# Substitutions in an antibody Fv against the molybdopterin synthase sulfur carrier subunit

The target is the molybdopterin synthase sulfur carrier subunit from Acidobacteriota: MDRRGDRGSRQRRGAPCGNGTRVHVTVRLFARLREIAGAAELSRQLPDDATAGDAWNALAMEYPGLADYARSVSCAVNETYSRFTTRLHDGDEVAFLPPVSGG

The starting Fv, with its heavy (H:) and light (L:) chains each numbered sequentially, is: VH: EVQLVQSGAEVKKPGESLKISCKGSGYDFSLHTIGWVRQMPGKGLEWMGYIMLPFSKTRYSEKFKVQVTISADKSISTAYLQWSSLKASDTAMYYCARSEYTTRPSIPFDVWGQGTLVTVSS VL: DIVMTQTPLSLSVTPGQPASISCRSSQSLVDDEGTNFLHWYLQKPGQSPQLLIYEASNRFSGVPDRFSGSGSGTDFTLKISRVEAEDVGVYYCMQDLDQLYTFGQGTKVEIK

This is the structural model for those sequences.
Amino acid sequence: MDRRGDRGSRQRRGAPCGNGTRVHVTVRLFARLREIAGAAELSRQLPDDATAGDAWNALAMEYPGLADYARSVSCAVNETYSRFTTRLHDGDEVAFLPPVSGG
Amino acid sequence: EVQLVQSGAEVKKPGESLKISCKGSGYDFSLHTIGWVRQMPGKGLEWMGYIMLPFSKTRYSEKFKVQVTISADKSISTAYLQWSSLKASDTAMYYCARSEYTTRPSIPFDVWGQGTLVTVSS
Amino acid sequence: DIVMTQTPLSLSVTPGQPASISCRSSQSLVDDEGTNFLHWYLQKPGQSPQLLIYEASNRFSGVPDRFSGSGSGTDFTLKISRVEAEDVGVYYCMQDLDQLYTFGQGTKVEIK
């Protein structure tokens, strides 16, 4: 399998779409959040202007139990503590961490 | 109760290696950050670096970046500070402290260990 | 590096009187949401440091209400409304704006 970064390659997809631009992100969930979603890692496609907060809100709609943590959850983008207003880019990893219950 | 318990005092000679430890209990160690702070005799506090346990990622003060190694073993809830070759100028008290980053915004150094006195003399 | 400067470096206080400690940073510590990344610690003689105030003005759990913090941006103040014997020690401000930490030099508070 030969992957080239050459712009001259002409592989065609079947569906051109003028507003289909999206970013693919990996979401990591820790502790209780992982238990609620039933997975430690999820793949999601989001609008190309999506923030970490947008990613959280989408997950909370999918897994209603997450919504209970909305006011207390922390995030990190590419293993750097980040604000929910942080913009996501294609290939980014966004992690969500719950508040500490034991201390 | 949340605690950080550090290894005992050390008396070493220049050139020797050393690894001191900081064990956390009473909280989810794997979801926090552990930092290391030096206090030379009669001097103030100096931040050395930390390890973010969720990602096992380290950051160092530029002053200490090549002098020490910070690491952790999550399976035993323990962080480490390590020298490959001690100098007399490493004589100091060394504290570990945690940051509670899971609240927004994070609360840095909310719990401290008791300190480890390291004496390096010939 | 962000430089943290405390004044005074030493302070002698009559018991029951107020004390005030200033901390200035070489660059602003407030973010676009109004959060000040400035914290205060006390190290009592022979003890580990302990957190007093986080984010400029929030008292940490268990800290007596005679301790208060104020300020924003580059200028911050820690006040003790009525100094008690147990308040002796060295007070440090610390910044964590970019997740790289810097302490001030410390202010030693003594009872005279």

All structures and binding outcomes described here come from prediction rather than experiment.

## CDR-H1, CDR-H2 and CDR-L1

The first round combines H:G26->H with H:F55->R, and predicted affinity falls relative to the starting design, which serves as the baseline. A flexible CDR-H1 glycine gains a ring, and an aromatic CDR-H2 residue becomes charged. Neither design can be placed reliably on the target, so contacts cannot explain the difference.

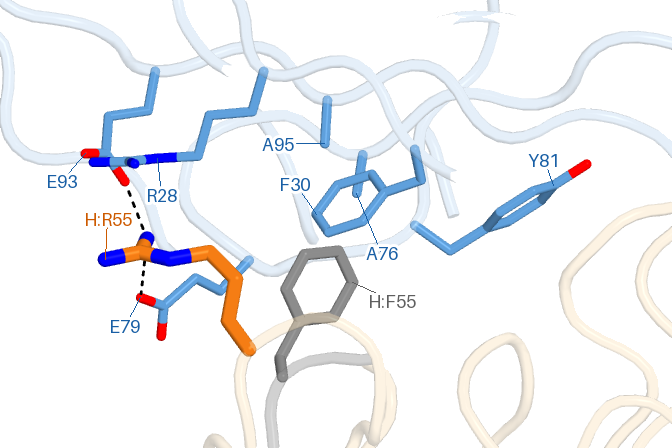
H:F55->R near target F30, E79 and Y81, with the old side chain in gray, the new one in orange and target residues in blue. The close-ups each come from a single predicted structure, whose polar contacts are dashed; a bond that most other predictions lack is treated as absent in the text.

In round 2, L:D31->G is computed to be unfavorable. The substitution strips a carboxylate from CDR-L1 and may loosen the loop, but the binding mode remains uncertain.

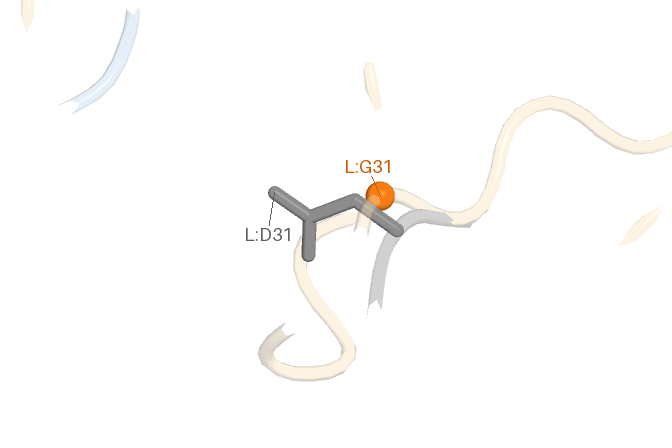
L:D31->G, with the old binder laid onto the new pose and no target residue near enough to draw.

Round 3 pairs H:Y27->H with H:P54->R and is predicted to be damaging. Both positions become more polar, and CDR-H2 loses a proline's rigidity. Again no dependable complex shows which change matters.

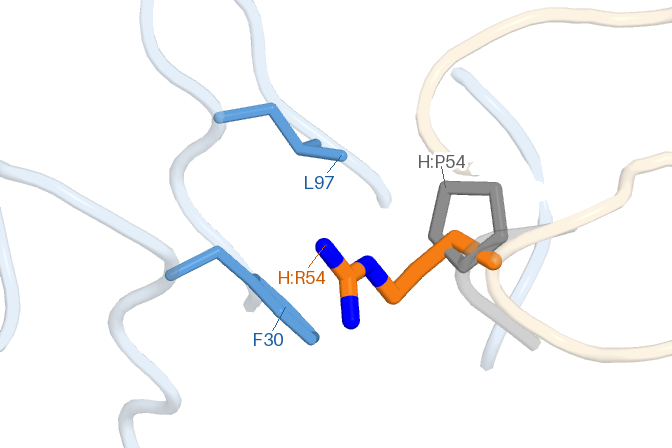
H:P54->R beside target F30 and L97.

## CDR-H3 and neighbouring loops

With H:Y101->P in round 4, predicted affinity rises sharply, and the variant becomes the baseline. The Fv now adopts a well-defined pose, in which the proline only grazes target Y81 and V100. Such light contact hardly explains the gain. Proline may instead restrict CDR-H3 to a suitable shape, or the bulky tyrosine may have obstructed docking.

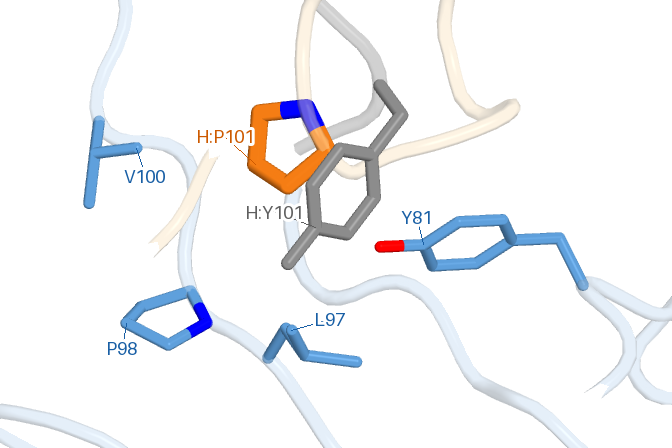
H:Y101->P among target Y81, L97, P98 and V100.

Round 5 introduces H:K57->G and H:E100->V, a combination computed to be unfavorable. The lysine rests against target E79, whereas glycine keeps no lasting contact. Valine brushes target V100 just as glutamate does, and a backbone hydrogen bond from H:T103 to target R83 disappears. Removing a positive side chain beside an acidic one is a plausible cost, though the substitutions are not tested separately.

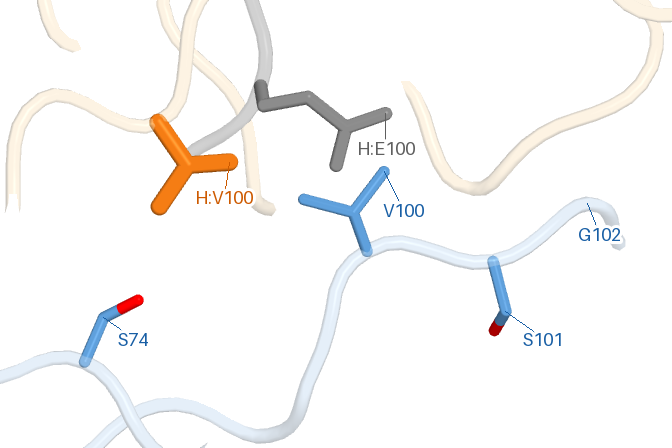
H:E100->V near target S74, V100 and S101.

In round 6, L:D96->S is predicted to be tolerated, without a gain that would change the baseline. Neither side chain at this CDR-L3 position steadily engages the target. The bond from H:T103 to target R83 is lost here too, which suggests that it contributes little.

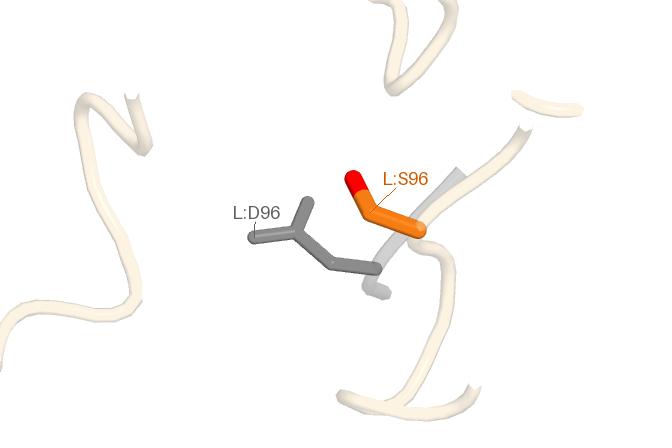
L:D96->S, with no target residue close enough to show.

## The heavy-chain surface facing target F30

Round 7 joins H:F55->N to H:E100->T, and predicted affinity falls steeply. In the baseline, the phenylalanine lies against target R28, F30, A76, E79, Y81 and A95, while H:E100 only skims target V100. The variant has no reliable pose. A small polar amide seems a poor replacement for a ring among aromatic and alanine side chains, although the threonine may share responsibility.

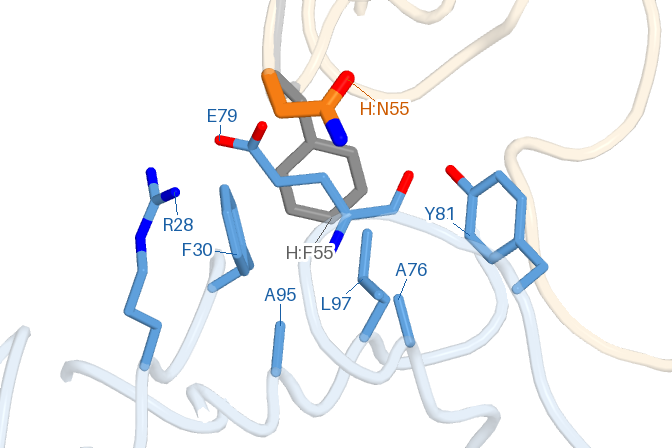
H:F55->N laid onto the earlier design's pose, near target F30, A76, Y81 and A95.

The single substitution of round 8, H:P54->E, is computed to be strongly unfavorable. Proline sits against target F30 and L97, and with glutamate the complex is no longer well defined. A charge probably suits these nonpolar neighbours badly, and the loop may also need proline's constraint to present H:F55.

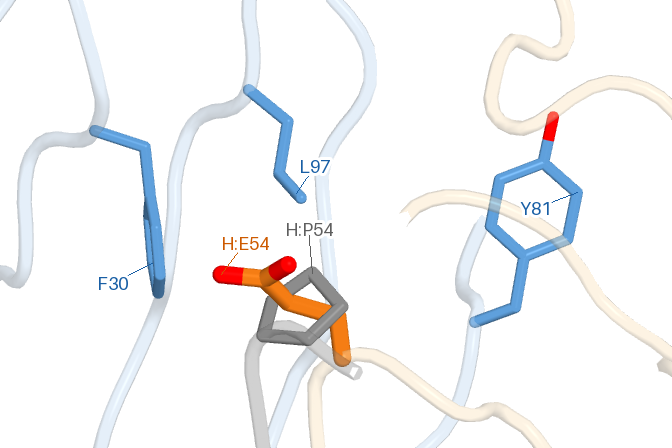
H:P54->E beside target F30, Y81 and L97.

Together, H:L31->H and H:R104->S in round 9 are predicted to be severely damaging. The baseline leucine contacts target F30 and V100, while the arginine hydrogen-bonds to the backbone of target A70 and leans on target F84. The variant cannot be placed with confidence. Weaker hydrophobic packing at H:31 is a reasonable explanation, but either substitution could contribute.

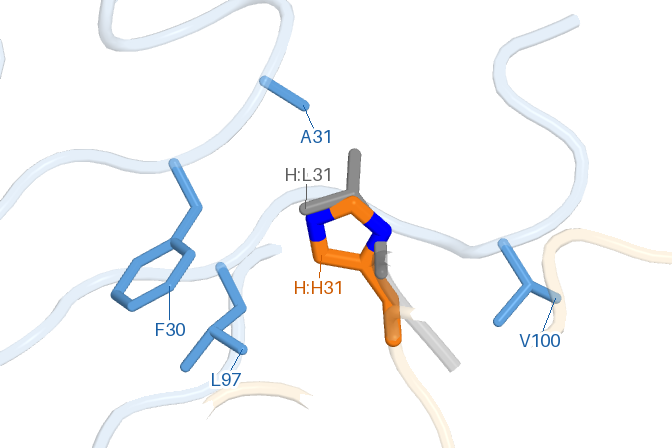
H:L31->H among target F30, A31, L97 and V100.

Round 10 tests H:F55->L alone, and predicted affinity drops markedly. The ring's broad contact, including target F30 and Y81, gives way to an uncertain pose. Because leucine is also nonpolar, hydrophobicity appears insufficient here. The site probably needs the size and flat face of an aromatic ring.

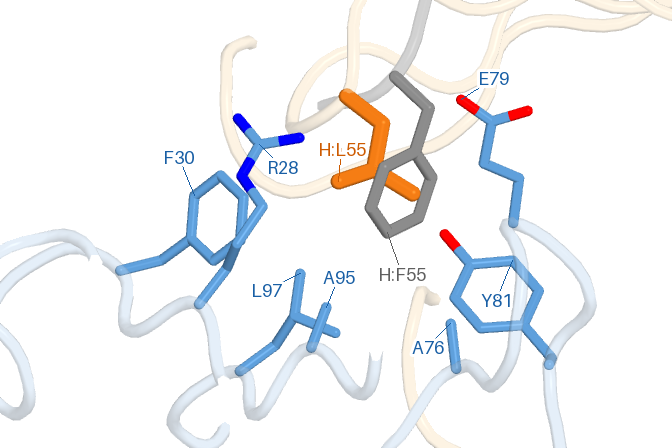
H:F55->L near target R28, F30, Y81 and A95.

## The loops around target Y81, R83 and V100

In round 11, L:Q99->T leaves predicted affinity essentially unchanged, and the baseline keeps its glutamine. That side chain lightly touches target T80 and Y81, while the shorter threonine reaches only T80. The bond from H:T103 to target R83 again vanishes without evident cost.

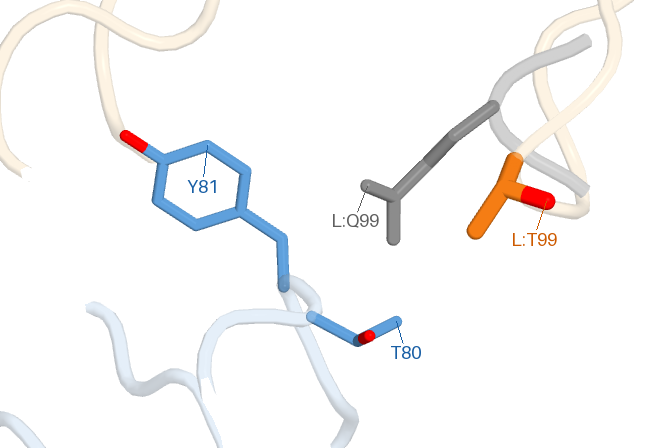
L:Q99->T beside target T80 and Y81.

Round 12 brings H:H32->L together with L:T35->D; the pair is predicted to be advantageous, and both enter the baseline. Leucine preserves the histidine's packing against target V100, and H:Y27 now joins it there. The threonine's faint contact with target R83 is lost, as is the H:T103 hydrogen bond, and the aspartate has no steady partner in this model. A more hydrophobic enclosure of target V100 may explain the gain, though added negative charge near target R83 could also help.

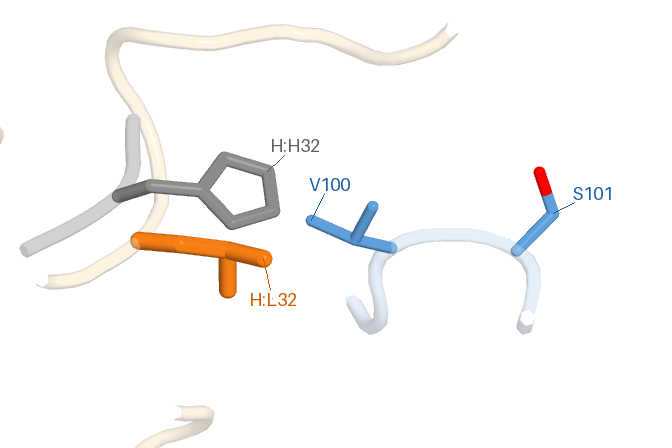
H:H32->L next to target V100 and S101.

For H:D28->I with H:L31->K, in round 13, the computed effect is strongly unfavorable. The aspartate only grazes target A31 and V100, but the leucine packs against both and against target F30. No trustworthy pose survives the changes. The result echoes round 9 and suggests that H:31 should stay nonpolar, although neither round alters it alone.

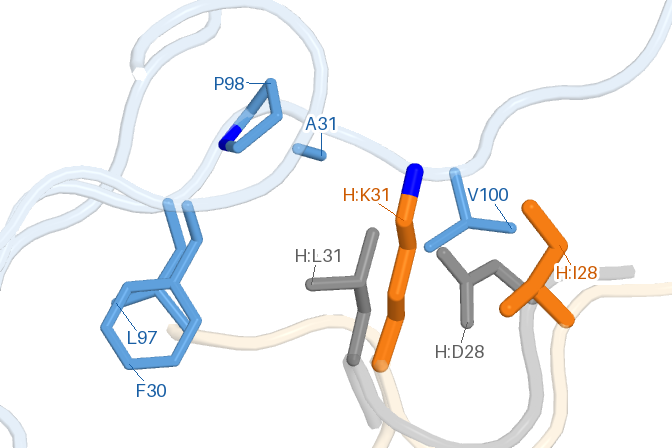
H:L31->K and H:D28->I near target F30, A31 and V100.

Round 14 makes H:P54->Y and H:P101->M, and predicted affinity falls far below the baseline. The first proline contacts target F30 and L97, and the second now rests on target S74 and Y81, whereas the variant lacks a settled binding mode. Larger side chains may crowd these sites, and both loops lose rigidity. Arginine, glutamate and tyrosine at H:54 all appear in poorer variants, consistent with a need for a compact, constrained residue.

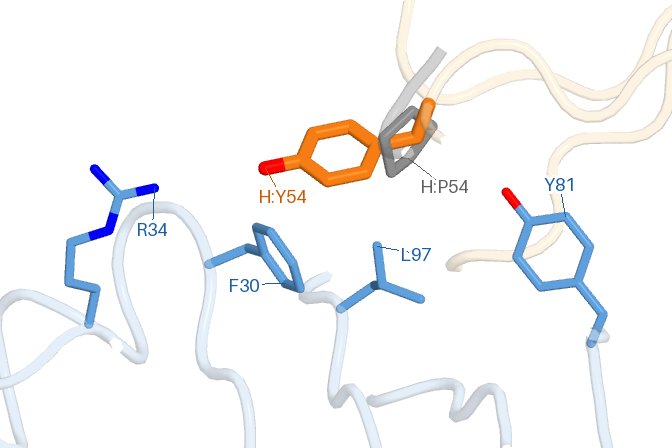
H:P54->Y among target F30, R34, Y81 and L97.

In round 15, H:R104->T with L:D96->S is computed to be favorable, and both are carried forward. In the preceding baseline the arginine merely brushes target S74; threonine instead brushes target R83. Position L:96 still makes no steady contact. Its neutral result in round 6 points toward the threonine as the cause, but that test used an earlier baseline, and these faint contacts do not explain the gain.

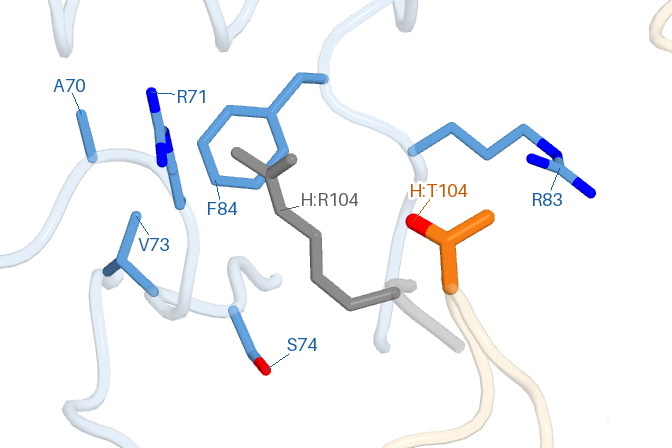
H:R104->T near target A70, S74, R83 and F84.

Round 16 combines H:D28->R with L:D31->N, and predicted affinity falls, so neither is kept. Arginine packs against target A31, which the aspartate only grazes, but asparagine loses the salt bridge from L:D31 to target R83. Elsewhere H:E100 gains packing with target V100, while H:L31 loses target A31, H:P101 loses target S74, and L:Q99 loses a hydrogen bond to the backbone of target Y81. The missing charge is a plausible cause, in keeping with round 2, though the arginine may also disturb the interface.

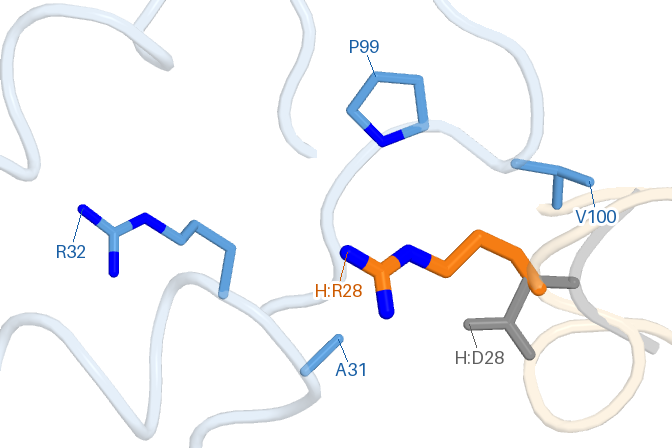
H:D28->R beside target A31, R32, P99 and V100.

## The interface as a whole

The best design is that of round 15, with predicted affinity far above the start. It carries H:H32->L, H:Y101->P, H:R104->T, L:T35->D and L:D96->S.

Its sequence is: VH: EVQLVQSGAEVKKPGESLKISCKGSGYDFSLLTIGWVRQMPGKGLEWMGYIMLPFSKTRYSEKFKVQVTISADKSISTAYLQWSSLKASDTAMYYCARSEPTTTPSIPFDVWGQGTLVTVSS VL: DIVMTQTPLSLSVTPGQPASISCRSSQSLVDDEGDNFLHWYLQKPGQSPQLLIYEASNRFSGVPDRFSGSGSGTDFTLKISRVEAEDVGVYYCMQSLDQLYTFGQGTKVEIK

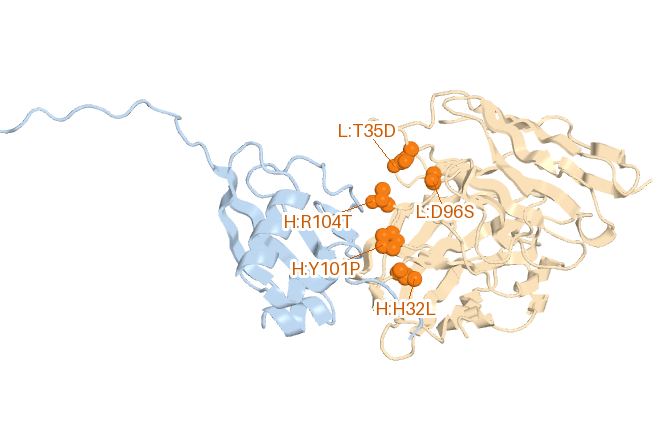
The final complex, with the target in pale blue, the binder in pale orange and side chains that differ from the start as orange spheres.

The predictions favor a largely nonpolar heavy-chain surface over target F30, Y81, L97 and V100. It needs an aromatic ring at H:55 and a compact proline at H:54, with H:M52 adding contact to target Y81. Proline at H:101, against target S74 and Y81, gives the one large gain traceable to a single substitution. H:Y27, H:L31 and H:L32 surround target V100 with aromatic and aliphatic side chains.

Around this core, the models favor complementary polar groups. In the final complex, L:D31 and L:D35 both form salt bridges with target R83, while L:E33 lies against that arginine and hydrogen-bonds to target T85. H:K57 meets target E79, and L:Q99 bonds to the backbone of target Y81, although threonine is tolerated there on an earlier baseline.

The predictions argue against replacing H:F55, even with leucine, and against charged or bulky residues at H:54, large side chains at H:101 and loss of the acid at L:31. With less certainty, because the evidence comes only from paired substitutions, they also disfavor polar or charged residues at H:31.